This site on bacterial carbon monoxide dehydrogenase asks a binder to cover a largely nonpolar surface while remaining a soluble, folded protein. Aliphatic side chains, methionines, prolines and glycines are spread over helices and loops, with few polar side chains to pair with. The starting point is a helical minibinder of 68 residues.

Target sequence: MKIEGAHDIPAPRQKVWEAFLDPERLRQAIPGCEKLEALGNDEFRAVMKIGVAAIKGTFEGKVRLADQKAPDSYRLAVEGSGGPGFVRGDTMITLSDIEGGGTRVAYNADVQVGGLIAGVGQRMLGGVSKMMADQFFGRMSQLLQGQG

Starting binder: QRKRLISRERAEERISDLIDDVKANGHSPEEARILFEFFMSIFLAMGMSDEDYEEYKALFEEKLAALQ

In silico complex, binder last:
Amino acid sequence: MKIEGAHDIPAPRQKVWEAFLDPERLRQAIPGCEKLEALGNDEFRAVMKIGVAAIKGTFEGKVRLADQKAPDSYRLAVEGSGGPGFVRGDTMITLSDIEGGGTRVAYNADVQVGGLIAGVGQRMLGGVSKMMADQFFGRMSQLLQGQG
Amino acid sequence: QRKRLISRERAEERISDLIDDVKANGHSPEEARILFEFFMSIFLAMGMSDEDYEEYKALFEEKLAALQ
């Protein structure tokens, strides 16, 4: 499944780059992220709270940053697994300047899913993925602007 | 005045999409609930209220029962 989009963040490109590589800002921007623990070599272990009442647990995963060309682009390799299955993604992220100031962050992701999640159609997965991206970039933008 | 993470109308669309996938894949009711709760966990992590979750769970169970 391919997912792509772009978000405009009202901050200079260098500041956006630094925030996207800052583990604490990433943890705060990822919905439900309890822990983002550095493993070295630009790898992180992510622990996500999942479940309500009947299906409580955690969804664990790894995140790796690769092919960094600061402050222009990098690749983001993610994988995660839990009770309903697994998710694997490989994303190219590109930052560019916007006329009048600010940064456009474009992403192009290739996502694979397995287990029960694999039976879910692209419409549902695409819709949820877009909502998560919107939340992530919205939170990141707020963190860069110091909003409460 | 309560702000919703997703509107009831959009949530109903998401639930209907999930039910269609359940039909197409022949999932059991238990498997359908696992999938529903997985996606609800994501929305709760993004800020969905417990009240909205209970409302959408009731809607999901209604549609799931209609498949039987």
């Amino acid at each position: 499944m391919k997912i792509e989009g772009a978000h405009d963040i009202p901050a200079p490109r260098q500041k956006v780059w630094e925030a996207f590589l800052d583990p604490e800002r990433l943890r705060q921007a990822i919905p439900g992220c309890e822990k983002l623990e550095a493993l070295g070599n630009d790898e992180f272990r992510a622990v996500m709270k999942i479940g309500v009442a009947a299906i409580k647990g955690t969804f664990e995963g790894k995140v790796r940053l690769a092919d960094q060309k600061a402050p222009d682009s990098y690749r983001l390799a993610v994988e995660g697994s839990g009770g309903p299955g697994f998710v694997r993604g490989d994303t190219m992220i590109t930052l560019s300047d916007i006329e009048g100031g600010g940064t456009r962050v474009a992403y192009n992701a290739d996502v694979q899913v397995g287990g029960l999640i694999a039976g879910v159609g692209q419409r549902m997965l695409g819709g949820v993925s877009k909502m998560m991206a919107d939340q992530f970039f919205g939170r990141m933008s707020q963190l860069l602007q110091g909003q409460g | 005045q309560r702000k919703r993470l997703i509107s009831r109308e959009r949530a109903e669309e998401r639930i209907s999409d999930l039910i269609d996938d359940v039909k197409a894949n022949g999932h059991s009711p238990e498997e359908a609930r696992i999938l529903f709760e997985f996606f609800m966990s994501i929305f709760l992590a993004m800020g969905m209220s417990d009240e909205d979750y209970e409302e959408y769970k009731a809607l999901f169970e209604e549609k799931l029962a209609a498949l039987q």

All structures and binding outcomes here are predicted by a computational model, not measured. Each variant carries mutations in the binder and is compared with its parent, the best design up to that point.

## Position 44

Changing leucine 44 to isoleucine leaves the ranking about the same, and the parent stays. Either side chain reaches from helix 2 to the target's Val52, suggesting that this nonpolar contact is indifferent to where the side chain branches.

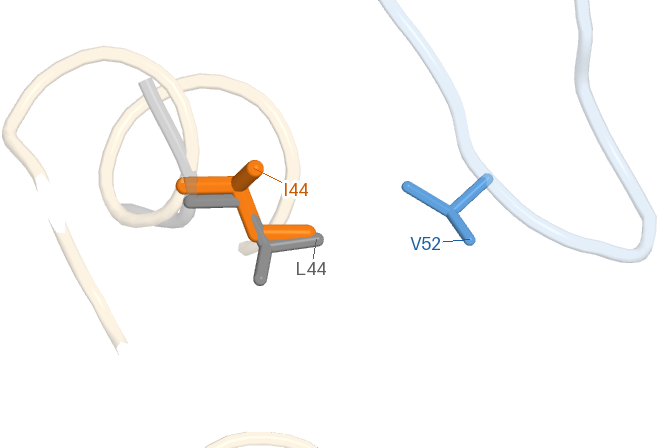
Leucine 44 to isoleucine beside the target's Val52, with the old side chain gray, the new one orange and target residues blue. These views use one predicted model apiece and draw its polar contacts as dashes; a bond that most other predictions lack is treated as absent in the text.

## Positions 17, 27 and 42

Aspartate 17 to leucine, histidine 27 to glutamate and isoleucine 42 to threonine together make a far poorer predicted binder. In the parent, Asp17 on helix 1 forms a salt bridge with the target's Arg123, His27 in a loop grazes the target's Leu116 and Gly119, and Ile42 on helix 2 rests against the target's Val128 and Met132.

The model cannot place the variant reliably, so its contacts are unknown. Removing a charge pair and putting a hydroxyl into a nonpolar patch are both plausible costs, but no single mutation can be blamed.

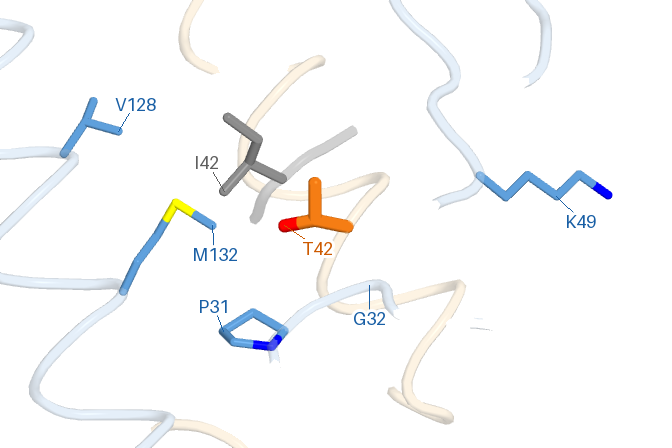
Isoleucine 42 to threonine, with the target's Pro31, Val128 and Met132.

## Positions 39 and 45

With phenylalanine 39 to tyrosine and alanine 45 to serine, both on helix 2, the design ranks worse. Tyr39 still meets the target's Val120, Met124 and Val128 but loses its Leu125. Ala45 lies against the target's Pro31 and has a backbone hydrogen bond to its Arg139, whereas Ser45 only brushes that area. The binder's Glu37 gains the target's Val52, while its Arg14 loses the target's Met124. Each mutation adds a hydroxyl to a nonpolar contact, and either may disturb the fit.

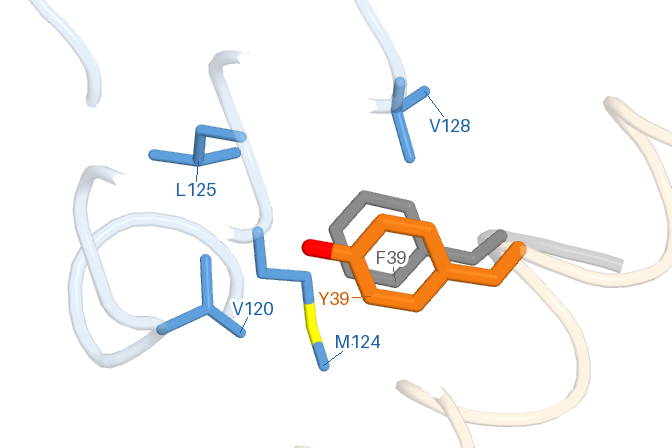
Phenylalanine 39 to tyrosine among the target's Val120, Met124, Leu125 and Val128.

## Positions 35 and 46

The variant combining leucine 35 to glycine with methionine 46 to glutamine is predicted to bind far more weakly. On the parent's helix 2, Leu35 covers the target's Leu116 and Val120, and Met46 sits among the target's Pro31, Met131, Met132 and Gln135. No dependable bound structure emerges for the variant. Glycine removes a side chain and can loosen a helix, while glutamine replaces a thioether with a polar amide, so both may contribute.

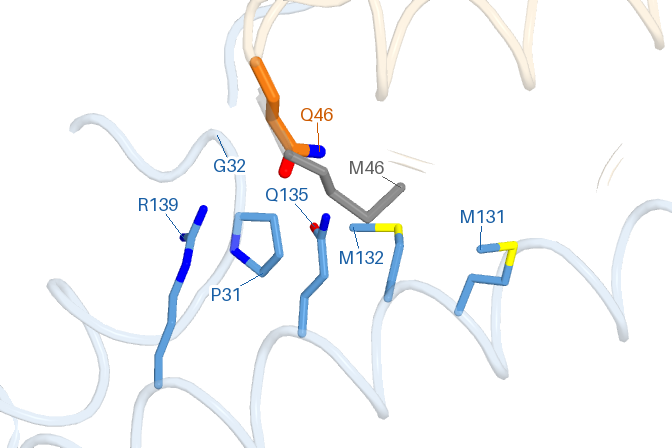
Methionine 46 to glutamine, with the target's Pro31, Met131, Met132 and Gln135.

## Position 46

On its own, methionine 46 to lysine ranks far worse. The model again finds no convincing placement, but here the cause lies with one mutation. Methionine's neighbours on the target, Pro31, Met131 and Met132, offer nothing to offset a buried charge, and the target's nearby Arg139 could repel it. A need for a nonpolar side chain would also fit the glutamine result.

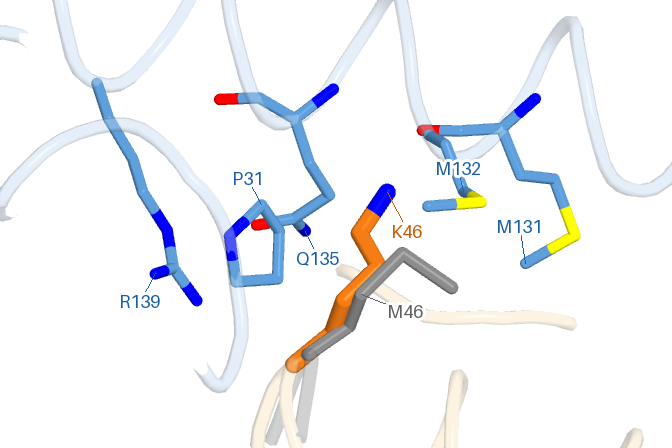
Methionine 46 to lysine, laid onto the parent's pose, with the target's Pro31, Met131, Met132, Gln135 and Arg139.

## Positions 25, 31 and 38

A design with asparagine 25 to glutamine, glutamate 31 to phenylalanine and phenylalanine 38 to isoleucine is far less likely to bind, by the model. In the parent, Asn25 on helix 1 hydrogen-bonds to the backbone of the target's Gly119. On helix 2, Glu31 leans on the target's Leu116, and Phe38 fits against the target's Phe59, Pro84 and Ile117. The variant's position is too uncertain to assign contacts. Isoleucine may fail to fill the space of the ring, though the other mutations could matter as much.

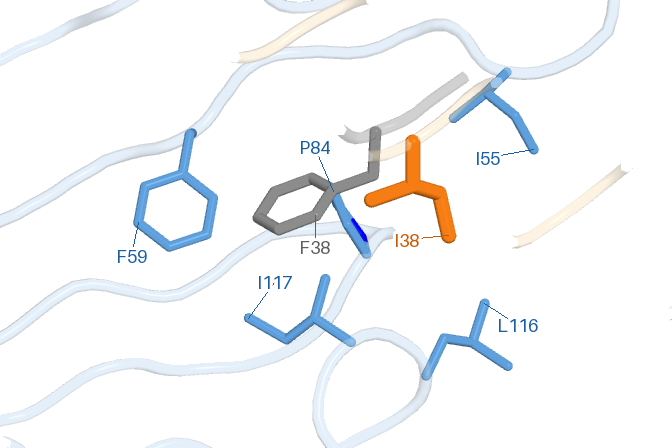
Phenylalanine 38 to isoleucine, with the target's Phe59, Pro84 and Ile117.

## Positions 3, 54 and 59

Lysine 3 to proline, glutamate 54 to arginine and leucine 59 to isoleucine leave predicted binding essentially unchanged. Position 3 lies in the binder's opening loop and the others in helix 3. None holds a lasting contact with the target before or after, which fits the outcome, and none is kept.

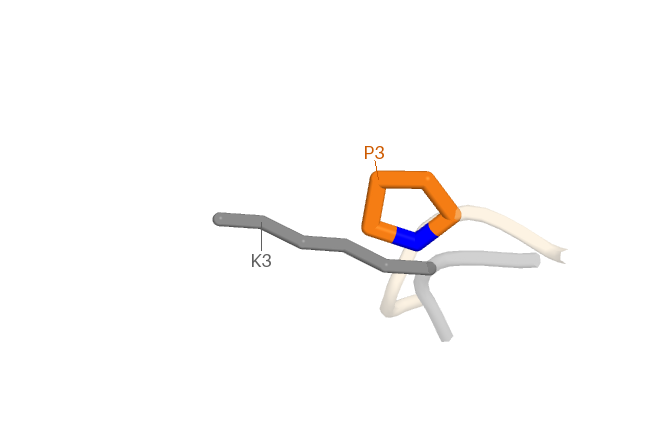
Lysine 3 to proline, with no target residue near enough to draw.

## Position 33

The variant with arginine 33 to valine ranks about level with the parent. On helix 2, Arg33 skims the target's Ile55, and Val33 just as lightly meets the target's Ala54. A salt bridge appears between the binder's Glu13 and the target's Arg123, without evident benefit. The starting design remains the parent.

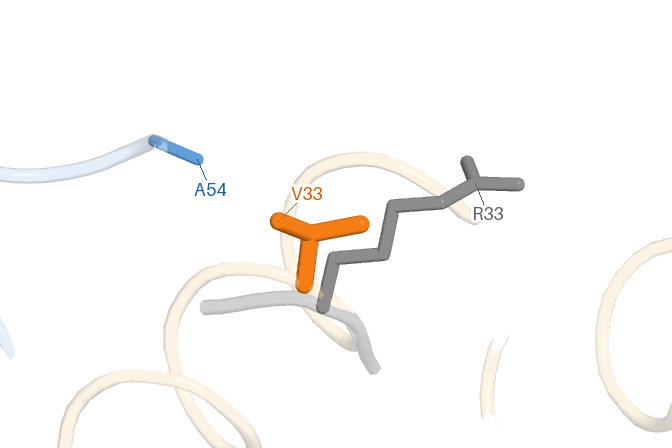
Arginine 33 to valine beside the target's Ala54.

## Position 21

Mutating aspartate 21 to glycine makes no clear difference to the ranking. Asp21 on helix 1 contacts the target's Val120 and hydrogen-bonds to the backbone of its Gly121, while the new glycine has only a glancing contact with the target's Gly119. The aspartate's interactions therefore seem dispensable, perhaps because they only repay the cost of stripping water from a carboxylate. The mutation is not kept.

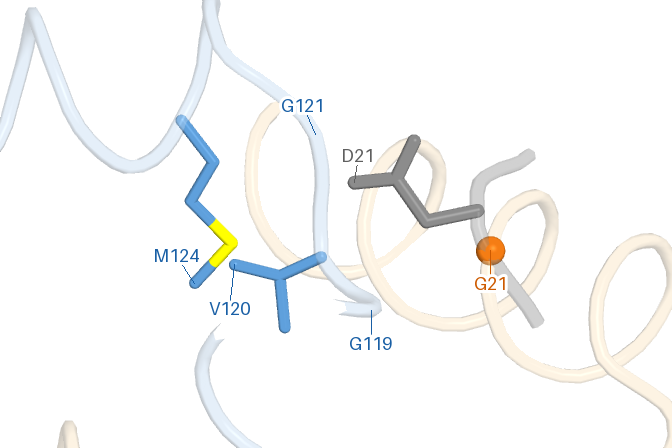
Aspartate 21 to glycine, with the target's Gly119, Val120 and Gly121.

## Positions 13 and 27

Glutamate 13 to glutamine with histidine 27 to phenylalanine gives a better predicted binder, which becomes the parent. Where the loop's His27 hardly reaches the target's Leu116 and Gly119, Phe27 settles against both. On helix 1, Glu13 has no persistent contact, and Gln13 lightly touches the target's Arg123. The more hydrophobic ring lying on a leucine is the likelier explanation, although the mutations are not tested separately.

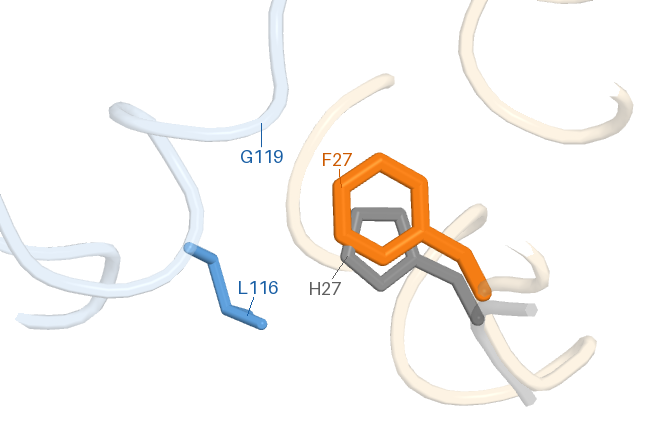
Histidine 27 to phenylalanine beside the target's Leu116 and Gly119.

## Position 14

Arginine 14 to tyrosine ranks better and is carried forward. Both side chains extend from helix 1 onto the target's Met124, so that contact alone does not explain the gain. An aromatic ring may suit methionine better than a charged group does, especially near the target's positive Arg123.

Other contacts shift too. The binder's Leu5, Asp21 and Tyr53 pick up the target's Met131, Gly119 and Val52, respectively. Its Asp17 stops packing against the target's Arg123 and Met124, and its Asn25 against the target's Gly119.

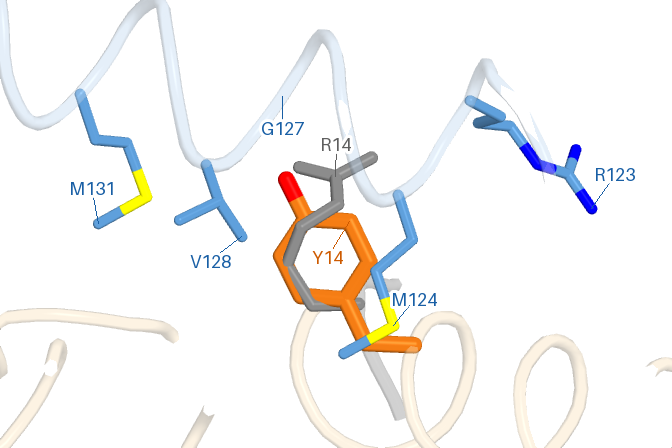
Arginine 14 to tyrosine, with the target's Arg123, Met124, Gly127 and Val128.

## Positions 21, 48 and 57

With aspartate 21 to alanine, methionine 48 to glutamine and lysine 57 to arginine, the design is predicted to bind more tightly, and all three pass into the new parent. Ala21 gives up the hydrogen bond to the target's Gly121 and only grazes its Gly119 and Val120. Loop position 48 has no stable contact either way, and position 57 on helix 3 loses a faint one with the target's Ala54.

Along helix 1, Tyr14 now reaches the target's Val128, and the binder's Asp17 and Leu18 meet the target's Met124, though its Phe27 loses the target's Gly119. A small residue at 21 may let the helix sit closer, but its contribution is not isolated.

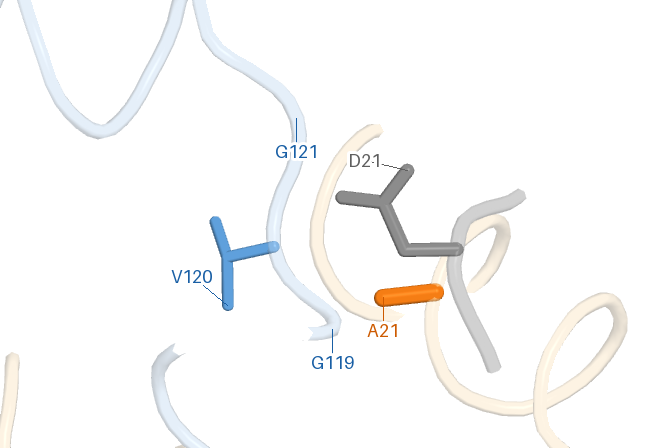
Aspartate 21 to alanine, with the target's Gly119, Val120 and Gly121.

## Positions 18, 34 and 38

Leucine 18 to tryptophan, isoleucine 34 to tyrosine and phenylalanine 38 to leucine yield what is expected to be a much weaker binder. Trp18 keeps the target's Met124 and adds its Val120. Tyr34 stays on the target's Pro84 but trades its Leu116 for Ile55 and Gly83. Leu38 retains the target's Pro84 and Ile117 but exchanges its Phe59 for Ile50.

The binder's Tyr14 and Ile42 also lose the target's Val128, and its Asp17 loses the target's Met124, suggesting that the bulkier rings unseat the helices. Both variants that replace Phe38 fare badly, though each carries other mutations.

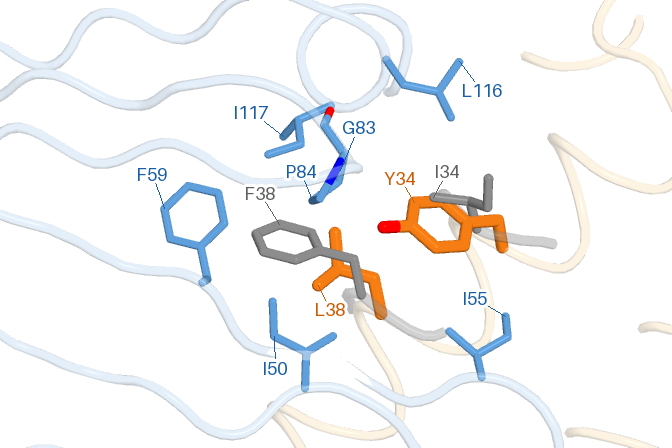
Isoleucine 34 to tyrosine and phenylalanine 38 to leucine, with the target's Ile50, Ile55, Phe59, Pro84, Leu116 and Ile117.

## Position 21 again

The single mutation alanine 21 to valine ranks far worse. Valine makes fuller contact with the target's Val120, but elsewhere the binder's Asp17 loses the target's Met124, its Leu35 loses the target's Ile117, and its Met46 loses a backbone hydrogen bond to the target's Gln135. Since glycine, alanine and aspartate are all tolerated here, the likely difficulty is valine's branching next to the backbone, which could wedge the surfaces apart.

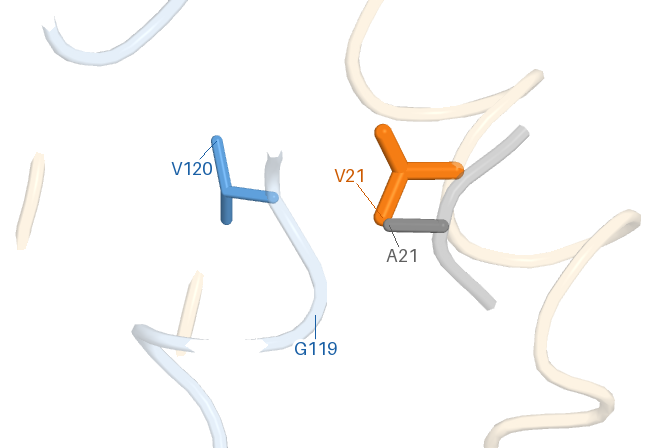
Alanine 21 to valine beside the target's Gly119 and Val120.

## Positions 13 and 14

Pairing glutamine 13 to glycine with tyrosine 14 to histidine produces a poorer predicted binder. In this parent Gln13 lies against the target's Arg123, a contact that glycine lacks. His14 holds on to the target's Met124 but not its Val128. The smaller ring, the missing side chain and a more flexible helix 1 could each play a part.

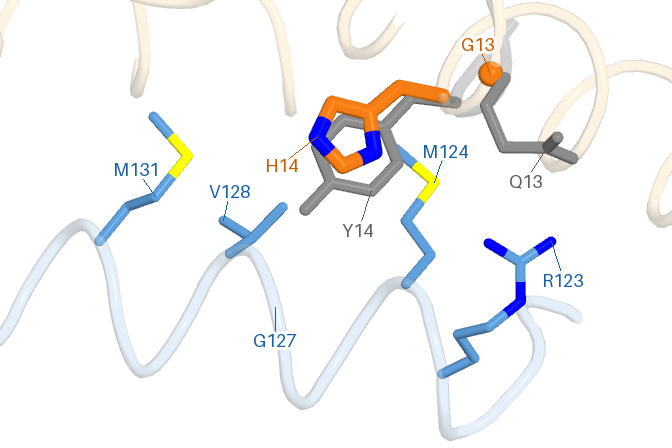
Tyrosine 14 to histidine and glutamine 13 to glycine, with the target's Arg123, Met124 and Val128.

## Positions 1 and 14

Glutamine 1 to glutamate and tyrosine 14 to phenylalanine make the design less likely to bind, by the model, and are not kept. The terminal residue has no steady contact in either form. Phe14, like histidine, keeps the target's Met124 and loses its Val128. New contacts from the binder's Ala21 and Phe27 to the target's Val120 and Gly119 do not compensate. Tyrosine's hydroxyl may add reach or orient the ring, though an effect of the new charge cannot be excluded.

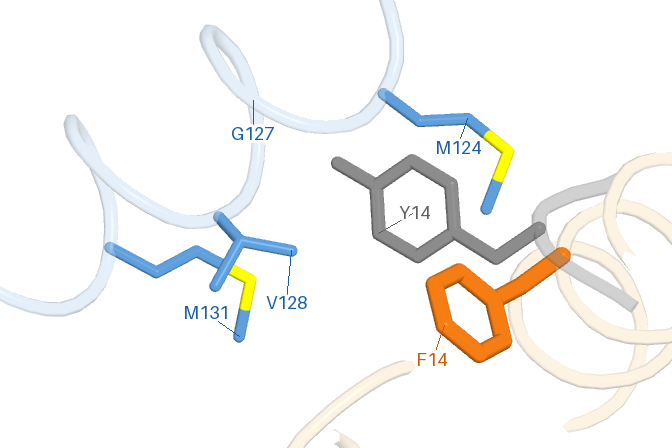
Tyrosine 14 to phenylalanine, with the target's Met124, Gly127, Val128 and Met131.

## What the predictions favor

The best design is the variant mutated at positions 21, 48 and 57, which also inherits Gln13, Tyr14 and Phe27. It ranks far better than the start, and its interface is modelled with confidence.

Final binder: QRKRLISRERAEQYISDLIDAVKANGFSPEEARILFEFFMSIFLAMGQSDEDYEEYRALFEEKLAALQ

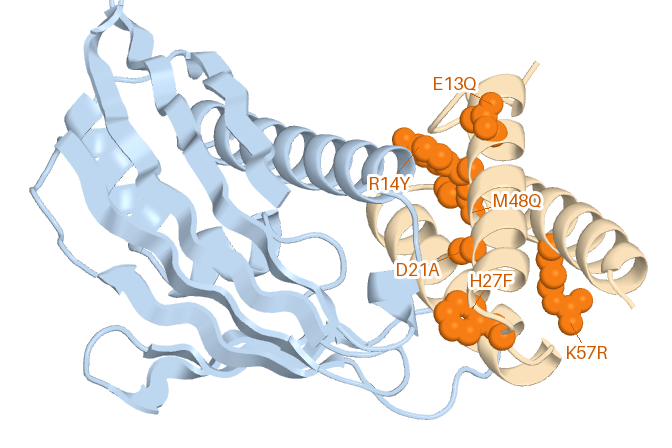
The final complex, with the target pale blue, the binder pale orange and side chains that differ from the start as orange spheres.

The predictions favor a nonpolar face on helix 2. The binder's Ile34, Leu35 and Phe38 cover the target's patch around Phe59, Pro84, Leu116 and Ile117, while its Phe39, Ile42, Phe43 and Met46 follow the target's helix from Met124 to Gln135. The evidence is most direct for an uncharged, hydrophobic residue at 46.

Around that face, the model prefers a binder with tyrosine at 14 against the target's Met124 and Val128, a small residue such as alanine at 21, and probably phenylalanine at 27 over the target's Leu116. The binder's Asp17 supplies a partner for the target's Arg123.

The predictions argue against lysine at 46 and valine at 21. Less directly, they discourage polar groups at 39, 42 and 45, glycine at 35, an aliphatic replacement for Phe38, and larger rings at 18 and 34.